# Editing a nanobody against a NUDIX hydrolase

## The starting design

The target is a NUDIX hydrolase from Kyrpidia, a member of a family that typically cleaves nucleoside diphosphates linked to other groups. The binder is a nanobody of 114 residues. Structures and outcomes alike are computed, and no binding has been measured.

Target sequence: MRHSVLVFICALEPLRVLLLKRTAERGGWWQPVTGHVESGERPEEAAGRETREETGWMPDRLIRTPWTAQFEHLGQTYRHTVWIACCPRPFVPHLSSEHTDSRWVDPGRAEKMLFWPDNRELLFRVTDWLERQRRMDGGIT

Starting binder sequence: QVQLVESGGGLVQAEGSLRLSCLVSGDYLSVFLMGWYRQAPGKQREFVARIEILGSIKYADSVRGRFTISKDNSKKTLYLQMGSLQPEDTAVYYCRLNGFNSYWGQGTQVTVSS

Modelled complex:
Amino acid sequence: MRHSVLVFICALEPLRVLLLKRTAERGGWWQPVTGHVESGERPEEAAGRETREETGWMPDRLIRTPWTAQFEHLGQTYRHTVWIACCPRPFVPHLSSEHTDSRWVDPGRAEKMLFWPDNRELLFRVTDWLERQRRMDGGIT
Amino acid sequence: QVQLVESGGGLVQAEGSLRLSCLVSGDYLSVFLMGWYRQAPGKQREFVARIEILGSIKYADSVRGRFTISKDNSKKTLYLQMGSLQPEDTAVYYCRLNGFNSYWGQGTQVTVSS
């Protein structure tokens, strides 16, 4: 079992999601921050490290979600843990060599831009949940 | 799983002060809306204060300027500093943590005598 993290970076005012475009050599698709958990590294550490490496931004807080995704590739099972990193407003990321572009987009556009269906489903869960929290400001029913 | 233990309640005279604590055990990273609610005898539970996702703080109008909410992430503890207490503040105070699940403490009694 190989472990990786998937980090959805969300600006909250208004709700926007940061997507990164892979280099053409690596497929050229739009994705959230993702990367492997290193030996001896906790998933929360990997989530912070990958976010810093791919965007130049150090989130003040990572939110652990209850969601995971599993894939099998070449006889190896991979498990993604899903994280949310929040900021008040979009910022200009400092991209690594793995990505050629970045965009802050609303949830509907993000769903259309994401290449992998599993990422679209996870995006929907993340943004739906964040919208619920914003609407429930101060009150829980 | 997340568990909450409130402490710091008690009997205090009007104009007095109390500090409530809420110790969080379990998956602290899965919770991010942290707050206090209270319920007086015969009344509905009401909002007192909370710390929002980005760290901004909200207070009920009835406590603004008298109560201060804070947290210490290293101790996994949420606090409510209550000052200028009045008999109307008498209630059971509940710690609430909200994330993908919602968690309530068992409550701690605050009684303010005249």

Numbering runs sequentially along each chain, not by an antibody scheme.

The starting design, the first incumbent, places all three CDRs on the target. In CDR1, Asp27 forms a salt bridge with target Arg64, Leu29 lies against target Glu44, Arg64 and Trp83, and Phe32 covers target Ile63, Trp129 and Gln133. In CDR2, Ile53 and Leu54 share a nonpolar patch that includes target Leu12 and Cys86, while Arg50 pairs with target Asp137. In CDR3, Phe100 sits among target Thr65, Pro66, Trp67 and Trp129. Two like-charge pairs also sit close together: binder Glu52 near target Asp137, and binder Lys71 near target Arg61.

## Phe32 to Tyr and Phe100 to Trp

This variant makes two aromatic swaps, Phe32 to Tyr in CDR1 and Phe100 to Trp in CDR3. It is predicted to bind worse, so the incumbent stays. Before the edits, Phe32 contacts target Ile63, Trp129 and Gln133, and Phe100 contacts target Thr65, Pro66, Trp67 and Trp129. The variant's model is too uncertain to show what replaces them. Both new side chains are still aromatic, so perhaps the added size of Trp100 is poorly accommodated, but the pair cannot be separated here.

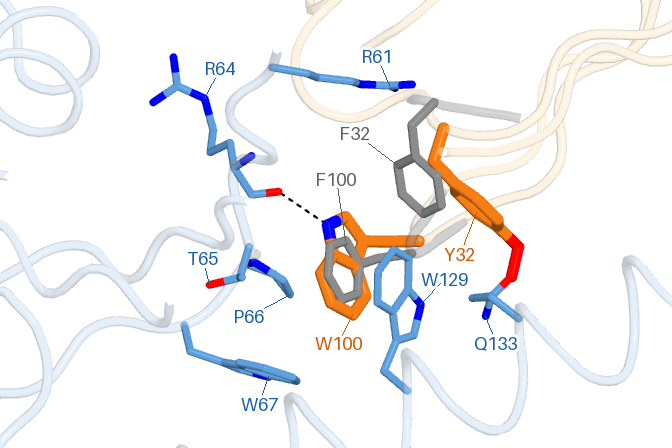
Phe32 to Tyr and Phe100 to Trp near target Trp67, Trp129 and Gln133, with the old side chains gray, the new ones orange and the target's residues blue. Each close-up shows one of several predicted models, with close polar atoms joined by dashes; a bond that most other predictions lack is treated as absent in the text.

## Leu29 to Ile and Leu54 to Gly

Here Leu29 in CDR1 becomes Ile and Leu54 in CDR2 becomes Gly. Predicted affinity decreases by a large margin, and the incumbent is kept. Leu29 touches target Glu44, Arg64 and Trp83, and also shares a backbone-to-backbone hydrogen bond with Arg64. Leu54 rests on target Leu12, Cys86, Cys87 and Pro88. No reliable contacts can be read for the new residues. Glycine has no side chain with which to cover that nonpolar patch, which may account for much of the loss, though Ile29 could also contribute.

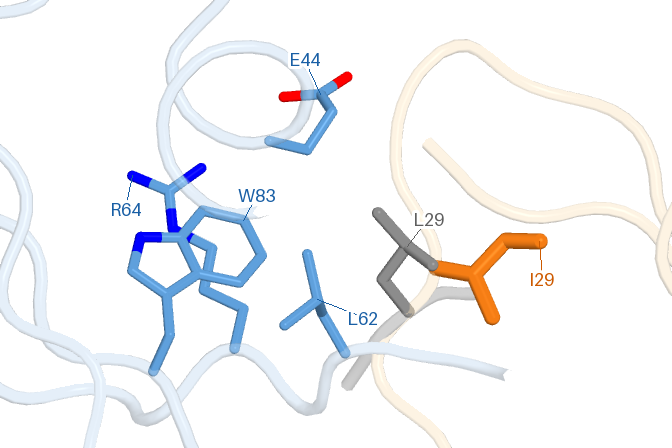
Leu29 to Ile, drawn with target Glu44, Leu62, Arg64 and Trp83.

## Leu33 to Pro and Gly99 to Asp

Leu33 in CDR1 changes to Pro, and Gly99 in CDR3 changes to Asp. By the score this variant is far superior, and it becomes the new incumbent. Leu33 only grazes target Gln133, whereas Pro33 sits against both Trp129 and Gln133. Asp99 gains a hydrogen bond to Trp129 through its own backbone, not through its acidic side chain.

The whole binder also shifts. Val31 now meets target Ile63, and the side chains of Tyr37 and Arg50 reach the backbones of Asp137 and Arg135. In exchange, Asp27 loses its salt bridge with Arg64, and Leu29 loses its hydrogen bond there and its contact with Trp83. The compact, nonpolar proline plausibly suits the face of Trp129, but the gain belongs to the pair.

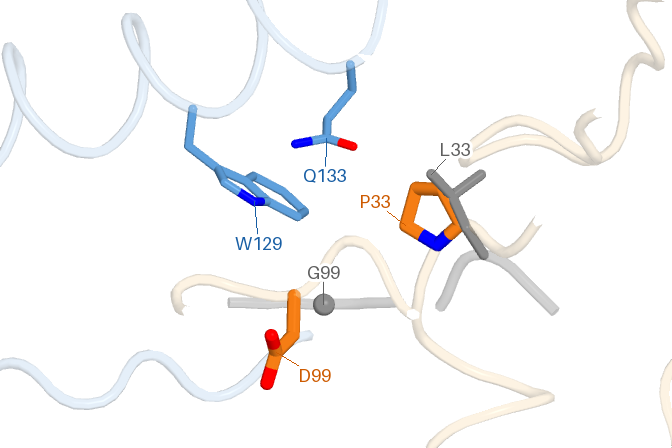
Leu33 to Pro and Gly99 to Asp beside target Trp129 and Gln133.

## Arg50 to Tyr and Lys58 to Met

Two CDR2 residues lose their positive charge in this variant: Arg50 becomes Tyr and Lys58 becomes Met. The modelled interface deteriorates severely, and the incumbent stands. Arg50 has been making side-chain hydrogen bonds to the backbone of target Arg135 and Met136, with further contact to Met136 and Gly138. Tyr50 keeps Gly138 and bonds to Gln133 instead. Met58 now lies on Met136, which Lys58 merely brushes. Elsewhere, Arg96 loses a hydrogen bond to the backbone of Gly139. Removing two positive charges near acidic Asp137 may be costly, but neither edit can be blamed alone.

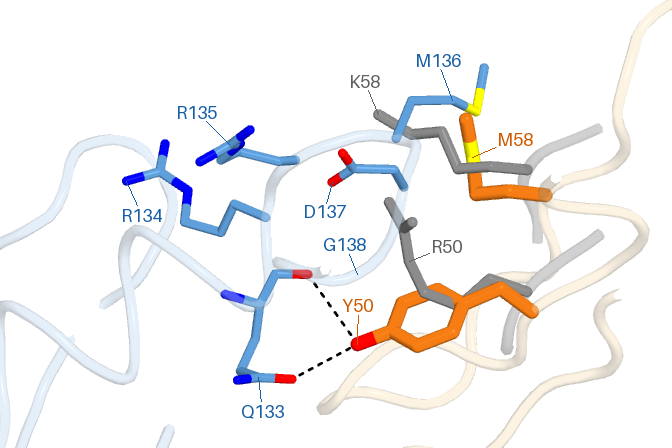
Arg50 to Tyr and Lys58 to Met, with target Gln133, Arg135, Met136, Asp137 and Gly138 among the residues drawn.

## Glu52 to Arg and Phe100 to Asp

In this variant Glu52 in CDR2 becomes Arg and Phe100 in CDR3 becomes Asp. The result is a large predicted loss, and the incumbent does not change. Glu52 has only light contact with target Gln133 and Arg134. Phe100 is far more buried in the incumbent, touching target Ile63, Thr65, Pro66, Trp67, Ile84 and Trp129. The variant yields no dependable placement for either new residue. A negative charge is a poor match for such largely nonpolar surroundings, so Asp100 is a likely contributor, with the share of Arg52 unknown.

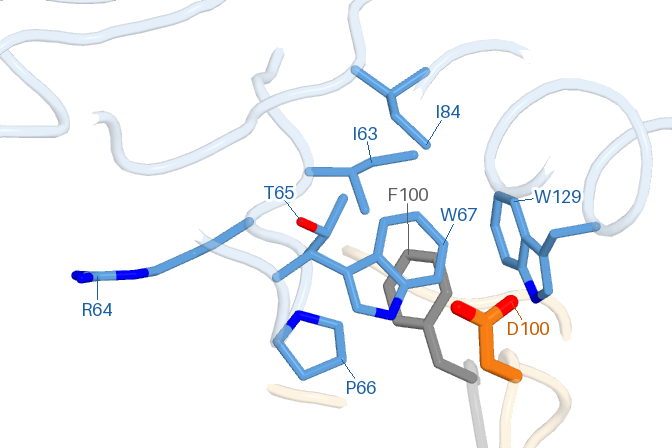
Phe100 to Asp, laid onto the earlier design's pose, with target Ile63, Pro66, Trp67, Ile84 and Trp129 among the residues drawn.

## Lys58 to Leu and Asp99 to Glu

Lys58 in CDR2 becomes Leu while Asp99 in CDR3 becomes Glu. This variant is predicted to bind much worse, leaving the incumbent in place. Lys58 scarcely contacts target Met136, and Asp99 uses its backbone to hydrogen-bond Trp129. That bond does not depend directly on the side chain, and the model of the variant is too unsettled to show whether it survives. The contacts therefore do not explain so large a drop, nor which edit causes it.

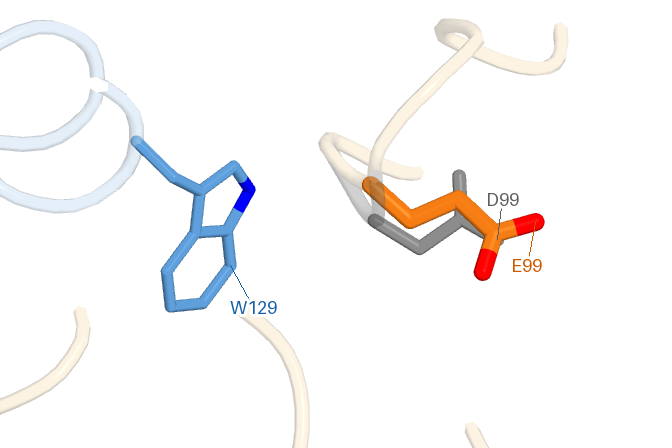
Asp99 to Glu, laid onto the earlier design's pose, with target Trp129.

## Ile53 to Asp

A single edit puts Asp in place of Ile53 in CDR2. Predicted affinity falls sharply, and the incumbent remains. Ile53 lies against target Ile63 and Trp129, while its backbone hydrogen-bonds to Arg61. What Asp53 does instead cannot be read with confidence. Because nothing else changes, the loss can be assigned to this position. The likely reason is that a charged side chain replaces a nonpolar one on a nonpolar surface.

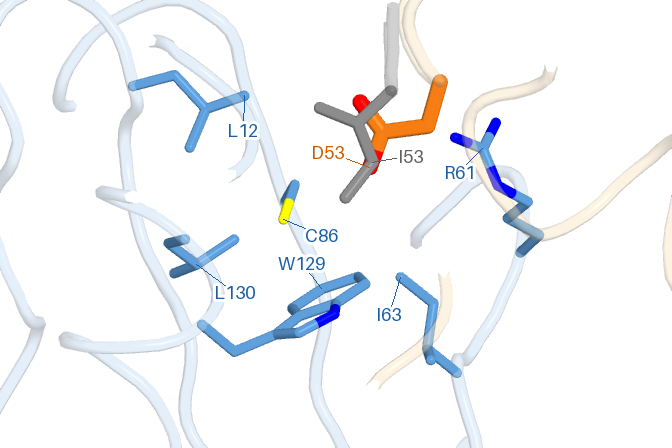
Ile53 to Asp, laid onto the earlier design's pose, with target Leu12, Arg61, Ile63, Cys86, Trp129 and Leu130.

## Pro33 to Tyr and Ile53 to Thr

Pro33 in CDR1 becomes Tyr, and Ile53 in CDR2 becomes Thr. The variant is far inferior by the score, so the incumbent holds. Pro33 covers target Trp129 and Gln133, and Ile53 touches Ile63 and Trp129 beside its backbone bond to Arg61. Neither replacement settles into a trustworthy position. Thr is smaller and more polar than Ile, so it probably covers the nonpolar surface less well, but the larger Tyr33 may matter just as much.

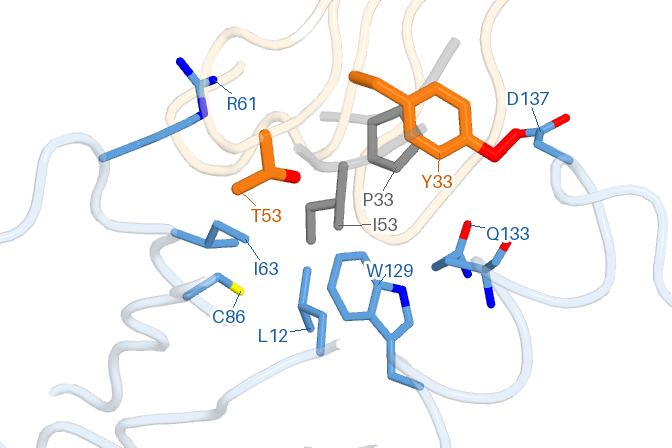
Pro33 to Tyr and Ile53 to Thr, with target Ile63, Cys86, Trp129 and Gln133 among the residues drawn.

## Ser102 to Gly

One CDR3 residue, Ser102, changes to Gly. The variant is predicted to bind better and becomes the incumbent. Neither Ser102 nor Gly102 has a lasting contact with the target. The only listed change is a loss: the side chain of Arg96 no longer hydrogen-bonds to the backbone of target Gly138 and Gly139. The contacts thus leave the gain unexplained. Glycine's greater flexibility might help the loop settle, but that is a guess.

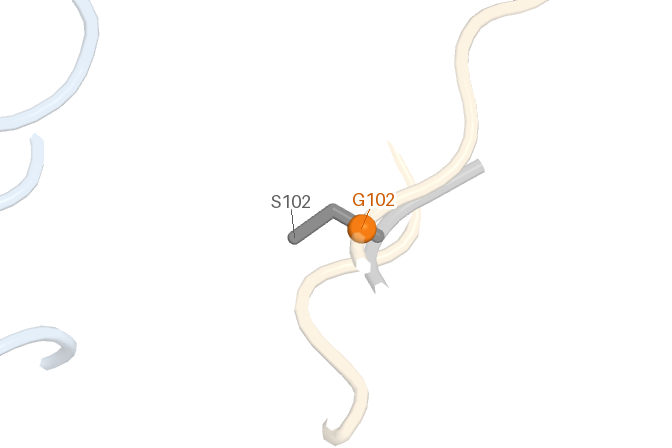
Ser102 to Gly, with no target residue close enough to be drawn.

## Ser30 to Pro and Leu54 to Arg

Ser30 in CDR1 becomes Pro, and Leu54 in CDR2 becomes Arg. The modelled interface is much weaker, and the incumbent is retained. Ser30 makes only marginal contact with target Arg61. Leu54 is the more engaged residue, resting on target Leu12, Cys86, Cys87 and Pro88. The new contacts are not resolved. Arginine's charge probably sits badly on that nonpolar patch, although the effect of Pro30 cannot be excluded.

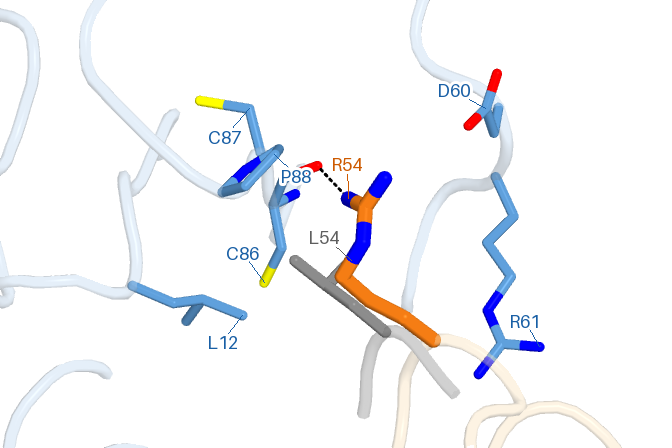
Leu54 to Arg, with target Leu12, Asp60, Arg61, Cys86, Cys87 and Pro88.

## Arg96 to Ile

Arg96 in CDR3 is replaced by Ile, alone. This brings a predicted loss, and the incumbent is unchanged. Arg96 lies along target Ile140, but Ile96 holds no steady target contact. Tyr37 and Trp104 also come away from Ile140, and Ile53 leaves Leu12. Two gains do not make up for this: a hydrogen bond from the backbone of Ser30 to Arg61, and a salt bridge between Arg50 and Asp137. The shorter Ile probably cannot span the distance to Ile140 that Arg covers.

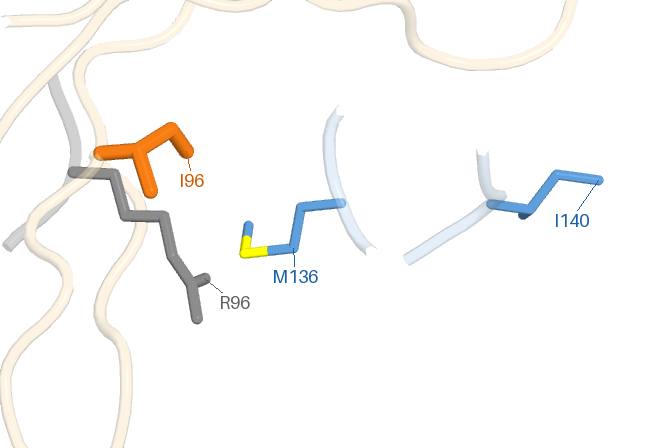
Arg96 to Ile, with target Met136 and Ile140.

## Phe32 to Tyr and Arg50 to Phe

Phe32 in CDR1 becomes Tyr, this time alongside Arg50 to Phe in CDR2. Predicted affinity is about the same, and the incumbent is kept. Tyr32 preserves the contacts with target Ile63 and Trp129, and its side chain adds a hydrogen bond to the backbone of Arg64. Phe50 moves from Met136 to Gly138, while Lys58 takes up contact with Met136. Tyr probably holds its place because it remains aromatic. Small opposing effects could still be hidden within the pair.

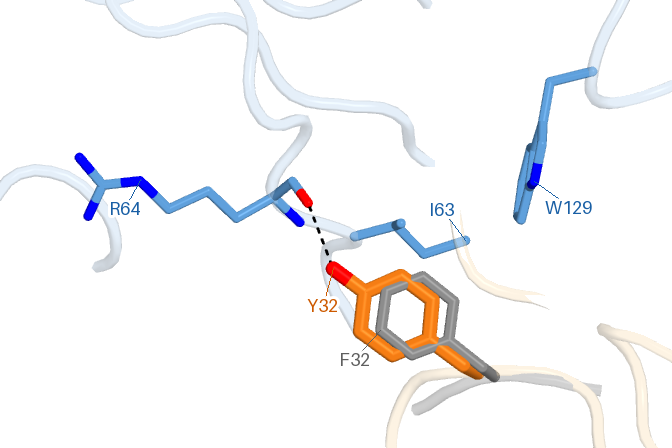
Phe32 to Tyr, with target Ile63, Arg64 and Trp129.

## Arg50 to Val and Asp99 to Val

Valine replaces both Arg50 in CDR2 and Asp99 in CDR3. The variant is predicted to bind far worse, and the incumbent stays. Arg50 rests on target Met136, and the backbone of Asp99 hydrogen-bonds to Trp129. Neither valine has a reliable modelled position. Val50 is much smaller than Arg or Phe and may leave its space poorly filled, but Val99 could be equally responsible.

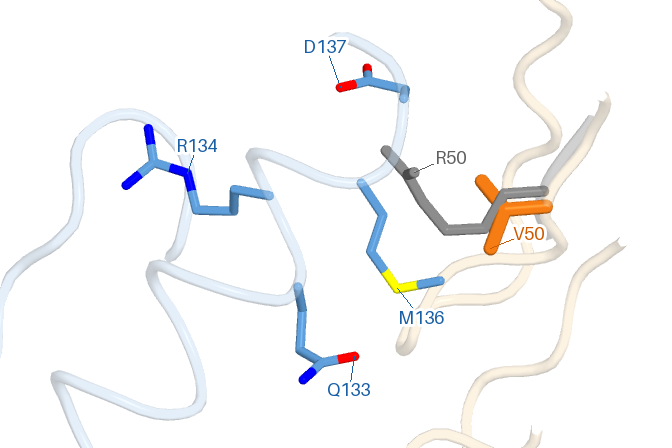
Arg50 to Val, with target Gln133, Arg134, Met136 and Asp137.

## Glu52 to Gln and Gly55 to Asp

Within CDR2, Glu52 becomes Gln and Gly55 becomes Asp. The modelled interface improves, and this variant is the new incumbent. Glu52 barely meets target Gln133, whereas the side chain of Gln52 hydrogen-bonds to that residue's backbone. Gly55 has no steady contact, but Asp55 forms a salt bridge with Arg61. The backbone of Ser30 also bonds to Arg61, and Arg50 now touches Asp137 and Gly138. Opposite charges at Asp55 and Arg61 offer a natural reason for the gain, which the two edits nevertheless share.

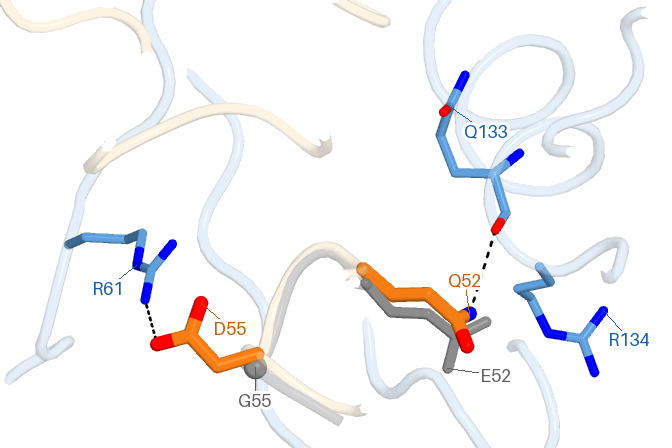
Glu52 to Gln and Gly55 to Asp, with target Arg61, Gln133 and Arg134.

## Ile53 to Tyr

Ile53 in CDR2 changes to Tyr, with no other edit. Predicted affinity decreases greatly, and the incumbent is not replaced. Ile53 touches target Leu12, Cys86, Trp129 and Gln133 and bonds to Arg61 through its backbone. Tyr53 loses Cys86 and the Arg61 bond, though it reaches Ile63 and Leu130. Lys58 and Arg50 gain salt bridges with Asp137, yet Pro33 leaves Trp129, Tyr37 loses its bond to the backbone of Asp137, and Phe47 leaves Met136. Tyr is probably too bulky here and disturbs its neighbors.

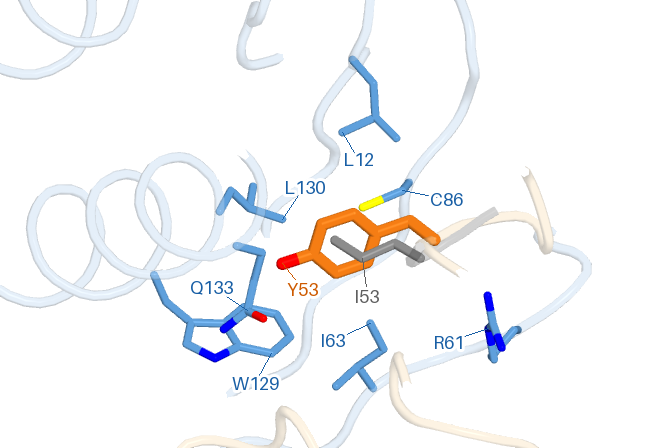
Ile53 to Tyr, with target Leu12, Arg61, Ile63, Cys86, Trp129, Leu130 and Gln133.

## The best design

The best design is the incumbent carrying Leu33 to Pro, Gly99 to Asp, Ser102 to Gly, Glu52 to Gln and Gly55 to Asp. It is predicted to bind far better than the starting design.

Best binder sequence: QVQLVESGGGLVQAEGSLRLSCLVSGDYLSVFPMGWYRQAPGKQREFVARIQILDSIKYADSVRGRFTISKDNSKKTLYLQMGSLQPEDTAVYYCRLNDFNGYWGQGTQVTVSS

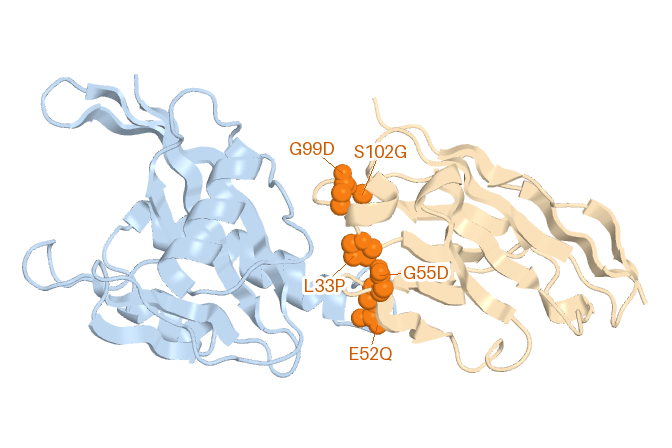
The whole complex, target pale blue and binder pale orange, with the side chains that differ from the start as orange spheres.

## What this target wants from a binder

The predictions favor a nonpolar core flanked by well-placed polar and charged contacts. Position 53 is the clearest case: Ile suits target Leu12, Cys86 and Trp129, while Asp and Tyr each fail alone, and Thr fails in a pair. Leu54 and Phe100 also appear to need nonpolar side chains, Leu for the patch from Leu12 to Pro88 and Phe among Ile63, Pro66, Trp67 and Trp129. Their replacements were all tested in pairs, so that lesson is less certain. At position 32 an aromatic residue fits, and Tyr can be tolerated.

Pro33 and Asp99 are favored together near Trp129, and Asp99 contributes its bond through the backbone. Around the rim, Asp55 answers the positive charge of Arg61, and Gln52 reaches the backbone of Gln133. Arg96 is worth keeping for its reach to Ile140. Lys58 is best left alone, since both of its replacements fall in losing pairs. Arg50 is less clear: Phe is tolerated in one pair, while Tyr and Val appear in poor ones. Gly102 helps without touching the target.

What to avoid is charge or excess bulk at position 53, and, more tentatively, charge at 54 or 100 and the loss of side-chain cover at 54.